Scientist: The starting design is a minibinder against a prophage integrase from Burkholderiaceae.

Target sequence: MLNRAVHEWDWIDKAPKLSDLPGKPKRIRWITREEAQHLIDAIRADWLRDVAILGFATGLRRANLLNLEWSPVDLVNRRAWIHPDQAKARNPIGVPLNNDAVEAIRRWIGKHQTSVFARNGRPIESWNNEQWQRSCERAGIENFRFHDVRHTWASWHVQVGTPLNRLMALGGWSKYEMVLRYAHLAPDHLAAHAAAVTIWAEGKSATGDQEHSGLKLLTG

Starting binder: MLTDEEIYQLLIGAMRRLKEAKRRGDPEEANIMFQILAYLLNIASEEVREAFFQYNMGDKDFAELFED

The two are predicted to dock like this:
């Protein structure tokens, strides 16, 4: 397949050369599970600690975590129905909740009528980045923004073998390039290569819609 | 053995074909290109990977990766 791309496809001469590209590219920052535990233990504010626990467990963006309400939360079926993009009119995604996420949410029952996270009976009104940075400093974690919690969640999924198509759905991404940034963390690239060879097998369900591309690597 | 420049150019070509396959509603080709991209990104150097993403993502798409 790669040899065919080099010889049959007119790819190589159509893009700017690597040497001509500007500046340093940005790198995806993520931390290990051990580091995440140290960070969680170093957070002093209860609401921020539980927001972080929920963030590592679900990959939800900061706005979705802070603005989480009770009505879309189903602790019995362990799901939260979240709109992936505040500005878009997309259907909500049923985000699964692990034990840590459920426990983090349960601690807030009765604290506020509509919002899950509250402080002194009021919803969390603003993000305090200094509080986050000081928590990271206490844990010995450098250069870690809150959004890097979502990058960490994604990296952990890929490292345990979650297919990138499934990760895209779980994280509510609409573009492949958003999840391809995690591809290098996959544990078994020979399996992905072998799956590419088996795509000659039948498994047709041509829906013509990206959201309906339910074909996994194994359908080959 | 593929050089960094060759891997970079193959990544660019595969991404272009992935986007075209999505527009045509061709999930079979889209899946093939996605697998090729995943393989190339795994074997690529860190420099090649980051350059690929910097070239292939617009400023708006980058902002979505780093929202506050």

How does it sit?

Colleague: Every structure and outcome here is computed, not measured. The binder has four helices. Helix 1 lies along target W11 to L21 and also reaches Y176 and E177. On helix 2, binder F34, L37 and L41 gather around target L180. Helix 3 meets target P25 to R27 and R181, while helix 4 and the tail reach target H147, H151 and M178.

Scientist: Is the F34->H variant predicted to bind less or more avidly than the start?

Colleague: Less avidly. Binder F34, on helix 2, nestles among target L164, N165, Y176, V179 and L180. Histidine gives no reliable placement, so its contacts are unknown, but a polar ring probably suits this greasy patch poorly. The start remains the running best.

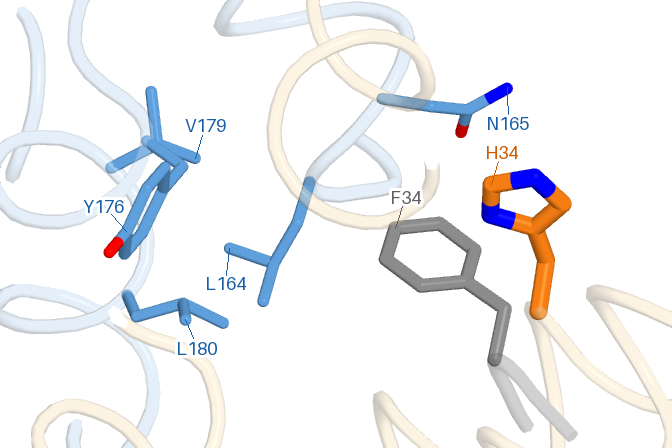
F34->H beside target L164, N165, Y176, V179 and L180, with the old side chain gray, the new one orange and target residues blue. Only one of the repeated predictions is pictured each time, with dashes for its possible hydrogen bonds; a bond that most other predictions lack is treated as absent in the text.

Scientist: Is P27->Y something I'd regret ordering?

Colleague: Not really; predicted binding is about unchanged, and it isn't kept. Neither residue holds a lasting target contact from this helix 2 position. Elsewhere, binder D68 gains a hydrogen bond to target H147, while binder E50 loses its salt bridge with target R181.

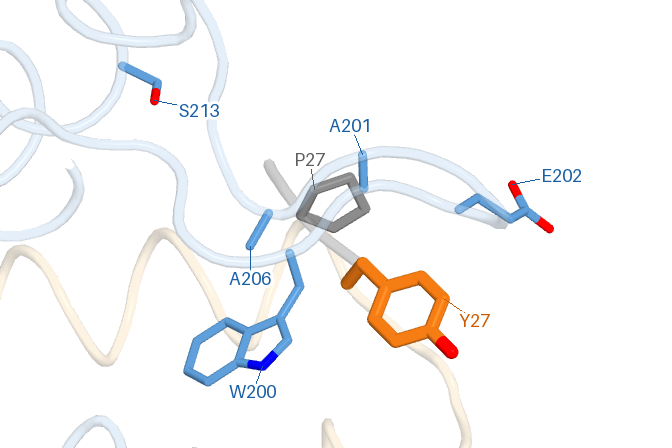
P27->Y with target W200, A201, E202, A206 and S213.

Scientist: If we make N31->D, do we lose affinity?

Colleague: No, we're predicted to gain it. Binder N31, on helix 2, has no stable target contact, whereas aspartate grazes target N165. A carboxylate can accept a hydrogen bond from that amide, which may help, though so light a touch is thin evidence. This becomes the running best.

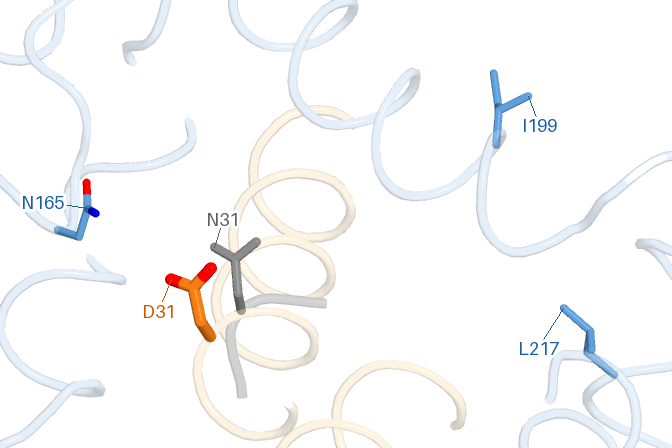
N31->D with target N165, I199 and L217.

Scientist: Classify L10->W together with E64->D: enhancing, neutral or detrimental?

Colleague: Detrimental, by prediction, so both are dropped. On helix 1, binder L10 brushes target I12, and tryptophan finds no regular partner. On helix 4, the shorter aspartate stays against target M178 but trades a salt bridge with target R61 for one with K175, and loses a backbone hydrogen bond to H147. Either mutation could be responsible.

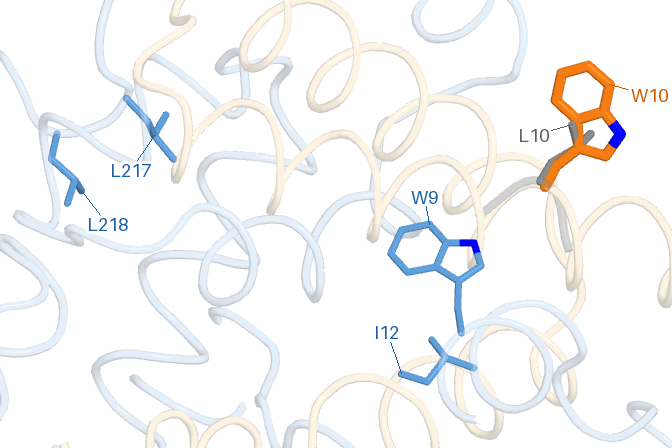
L10->W with target W9, I12, L217 and L218.

Scientist: Would L37->Y bind less or more avidly than the running best?

Colleague: Far less avidly, the prediction says, so leucine stays. Binder L37 rests against target L180 from helix 2. With tyrosine, the binder can't be placed with any certainty. My inference is that a large ring with a hydroxyl doesn't fit this nonpolar junction.

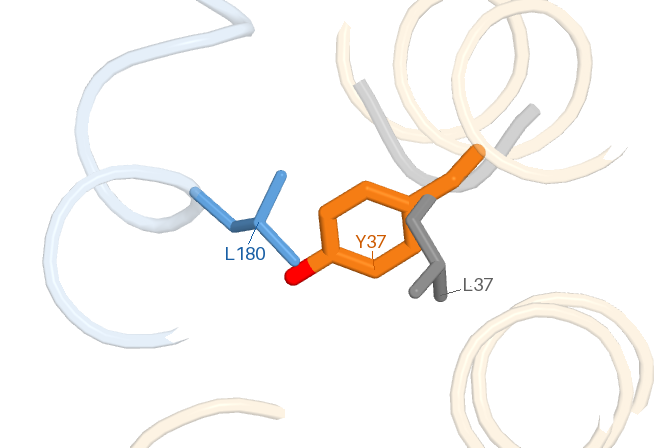
L37->Y beside target L180.

Scientist: Would I regret ordering Y8->F?

Colleague: Not really; computed binding is much the same. Binder Y8, on helix 1, leans on target L18 and L21. Phenylalanine keeps those and adds P16 and K17 without a clear benefit, suggesting the hydroxyl is dispensable. The running best keeps tyrosine.

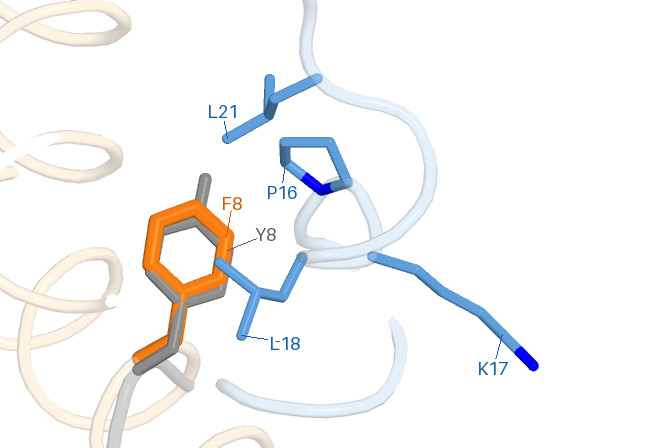
Y8->F with target P16, K17, L18 and L21.

Scientist: Does F62->Q cost us affinity?

Colleague: No, predicted affinity rises, and we carry it forward. Binder F62, on helix 4, has no persistent target contact, while glutamine just reaches target R181. Binder N42 also gains a hydrogen bond to the backbone of target H184. A polar side chain may suit the arginine's surroundings better, though the gain could be indirect.

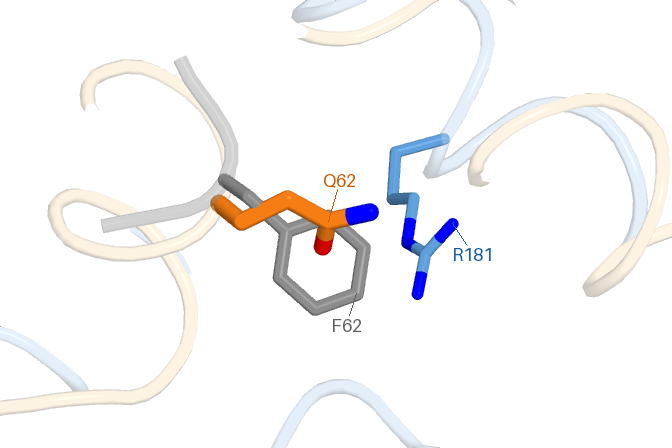
F62->Q beside target R181.

Scientist: How would you classify M15->K?

Colleague: Detrimental in the model, and it's discarded. Both residues lie against target E177 from helix 1, but lysine forms no salt bridge with it. Meanwhile, neighbouring binder K19 loses its own bridge to that glutamate. The added positive charge may disturb an existing pairing.

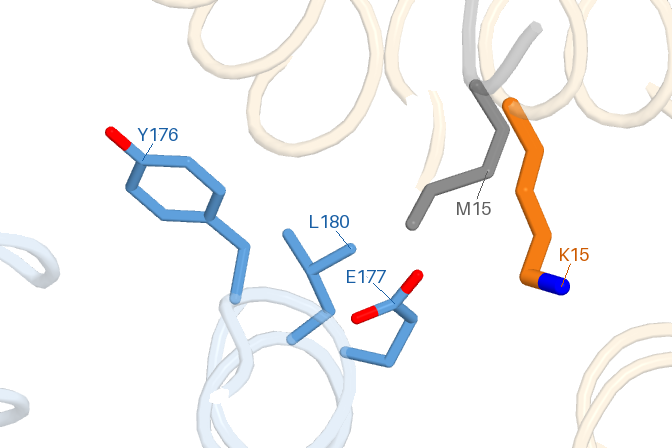
M15->K with target Y176, E177 and L180.

Scientist: Does the A30->K variant bind less or more avidly?

Colleague: About equally, as computed. Binder A30, on helix 2, skims target Y176. Lysine's longer chain settles against that ring, but the added contact apparently earns little, and the running best keeps alanine.

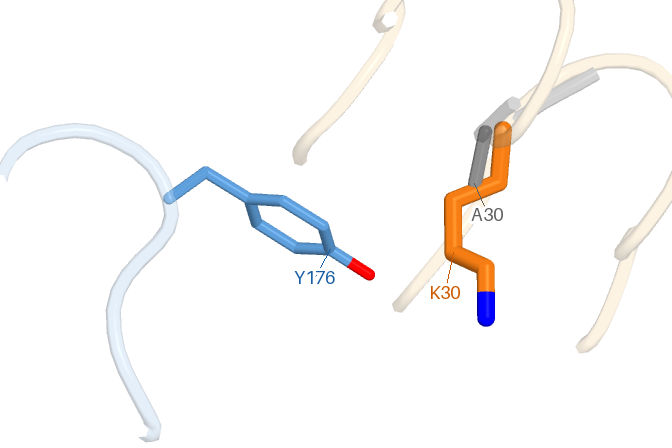
A30->K beside target Y176.

Scientist: Is M33->F with L37->V an order I'd regret?

Colleague: No, the pair improves predicted binding and joins the running best. Both are on helix 2. Binder M33 only brushes target W11, whereas phenylalanine sits against target W9. Valine preserves leucine's contact with target L180, which binder M15 now reaches too. Aromatic contact or a more compact fit might help, but neither mutation is isolated.

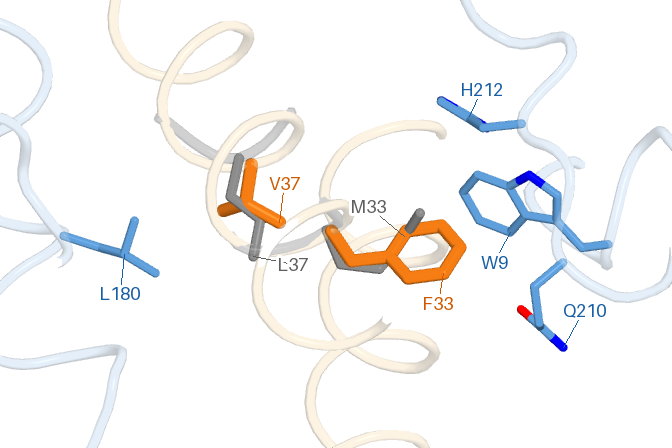
M33->F and L37->V, with the old binder laid onto the new pose, and target W9, L180, Q210 and H212.

Scientist: If we make K22->L, do we lose affinity?

Colleague: Yes, modelled affinity falls, so lysine stays. Binder K22, on helix 1, lies along target Y176 and hydrogen-bonds to the backbone of target S174. Leucine keeps the ring contact but has no side-chain donor, which plausibly accounts for the loss.

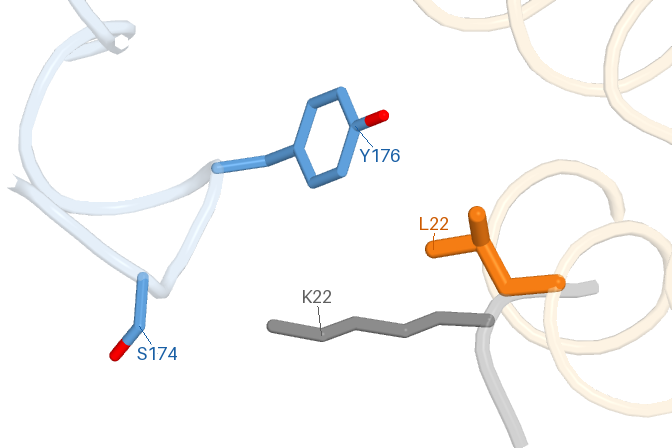
K22->L with target S174 and Y176.

Scientist: Is Y8->F combined with A38->E enhancing, neutral or detrimental?

Colleague: Predicted to be detrimental, and neither is kept. Binder F8 again spans target P16, K17, L18 and L21. On helix 2, binder A38 lightly touches target L164, L180 and A183, while glutamate meets only L164. Binder D31 also loses a hydrogen bond to target N165. Since Y8->F alone was neutral earlier, I suspect the charge beside those leucines, though A38->E isn't tried separately.

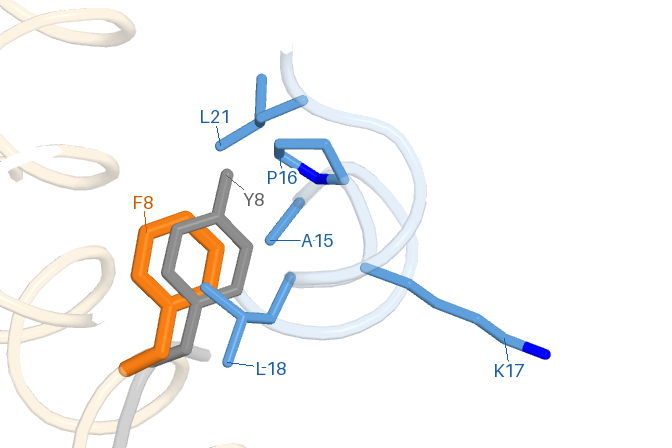
Y8->F with target A15, P16, K17, L18 and L21.

Scientist: Would L65->F bind less or more avidly than the running best?

Colleague: More avidly, by prediction, and it's adopted. Binder L65, on helix 4, sits among target H151, M178 and R181, its backbone hydrogen-bonded to H151. Phenylalanine retains all that, extends to target I28 and Y182, and adds a backbone hydrogen bond to H147. Binder E67 engages H147 as well. The broader ring seems to fill this pocket more completely.

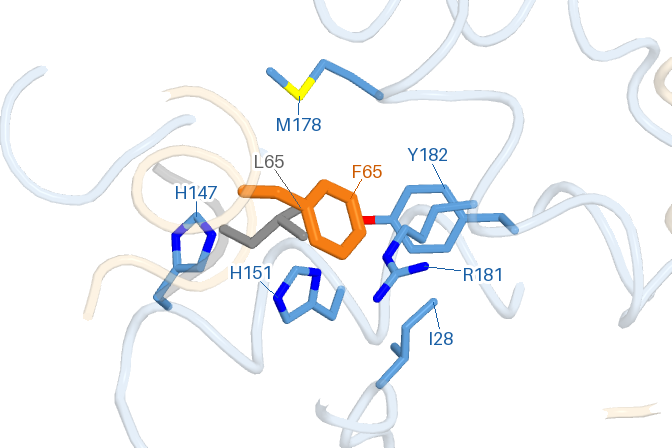
L65->F with target I28, H147, H151, M178, R181 and Y182.

Scientist: Might I regret ordering I36->D?

Colleague: Probably; predicted binding gets worse, so isoleucine stays. Neither residue makes a consistent target contact, so the interface doesn't explain it. Aspartate is a poor helix former and might unsettle helix 2, but that's conjecture.

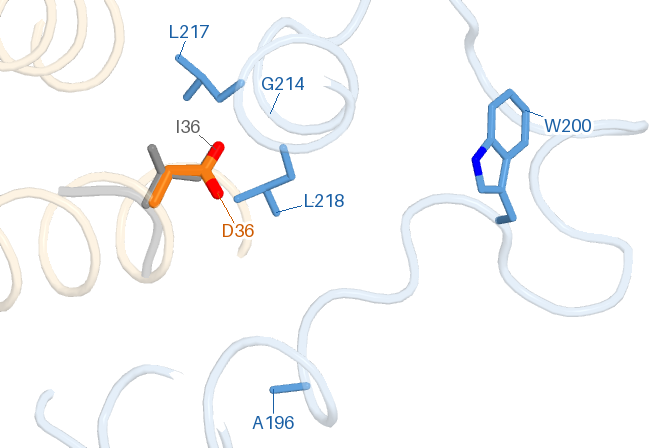
I36->D with target A196, W200, G214, L217 and L218.

Scientist: If we make Y8->F alone on this running best, do we lose affinity?

Colleague: No, computed affinity holds about level. Phenylalanine once more adds target P16 and K17 to the L18 and L21 contacts. The leucines seem content with either ring, and tyrosine remains.

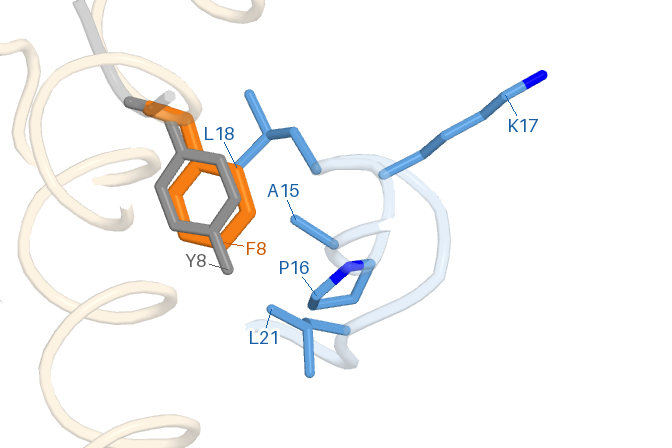
Y8->F beside target A15, P16, K17, L18 and L21.

Scientist: How do you classify F34->L?

Colleague: Neutral in the prediction, and not adopted. Leucine keeps target L164, N165, Y176 and L180, giving up V179. Taken with the histidine result, that suggests binder position 34 needs nonpolar bulk more than an aromatic ring.

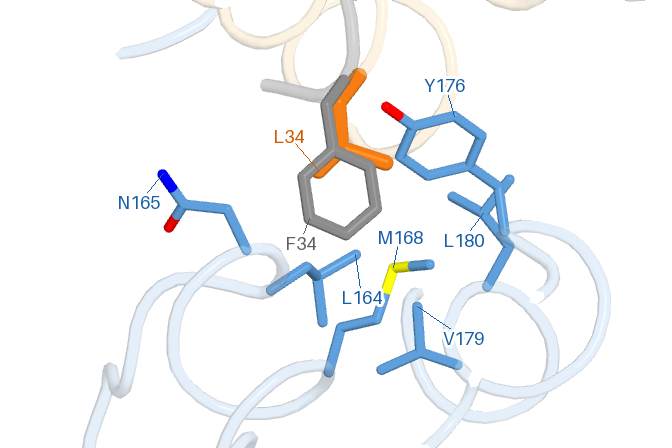
F34->L with target L164, N165, M168, Y176, V179 and L180.

Scientist: And with Y8->F and F34->L together, is binding less or more avid?

Colleague: It's expected to be about equal, so the running best stands. Each residue makes the same contacts as it does alone, although binder I12 slips off target A15. Combining these tolerated mutations brings no evident advantage.

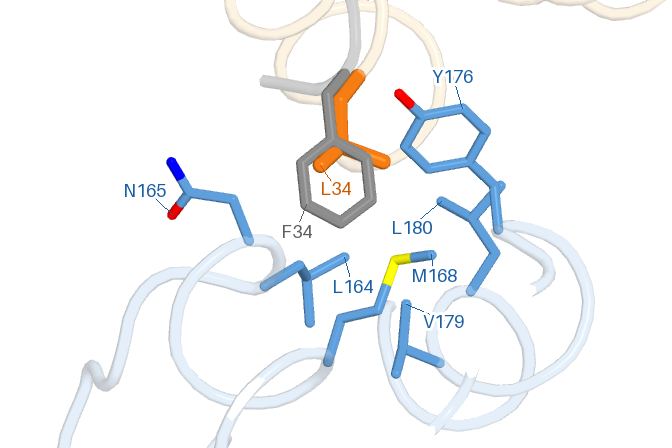
F34->L in the paired design, with target L164, N165, M168, Y176, V179 and L180.

Scientist: Which design is best overall?

Colleague: The one carrying N31->D, M33->F, L37->V, F62->Q and L65->F. It's predicted to bind far better than the start, with a confidently modelled interface.

Its sequence: MLTDEEIYQLLIGAMRRLKEAKRRGDPEEADIFFQIVAYLLNIASEEVREAFFQYNMGDKDQAEFFED

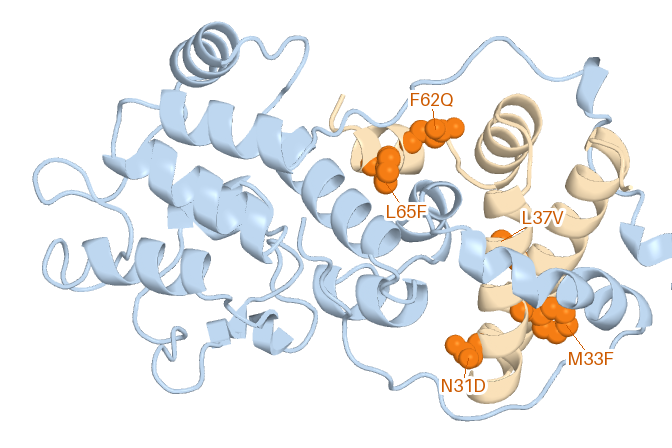
The whole final complex, with the target pale blue, the binder pale orange and side chains that differ from the start as orange spheres.

Scientist: So what does this target want from a binder?

Colleague: The predictions favor nonpolar side chains around target L180: methionine at binder position 15, phenylalanine or leucine at 34, a compact aliphatic residue at 37 and leucine at 41. They favor phenylalanine at binder 65, between target I28, H151, M178, R181 and Y182, and accept tyrosine or phenylalanine at binder 8, against target L18 and L21.

Around those patches, they favor polar residues with suitable partners. Binder D31 hydrogen-bonds to target N165, binder K19 pairs with target E177, and binder E46, E50 and D61 pair with target R27, R181 and K175, respectively. Lysine fares better than leucine at binder 22, and glutamine better than phenylalanine at 62. Binder F33 arrives only alongside V37 and has no regular target contact in the final model, so its own value is uncertain.

The predictions disfavor histidine at binder 34, tyrosine at 37, lysine at 15, aspartate at 36 and probably glutamate at 38. Extra contact alone, as with binder K30 or F8, brings no clear predicted gain.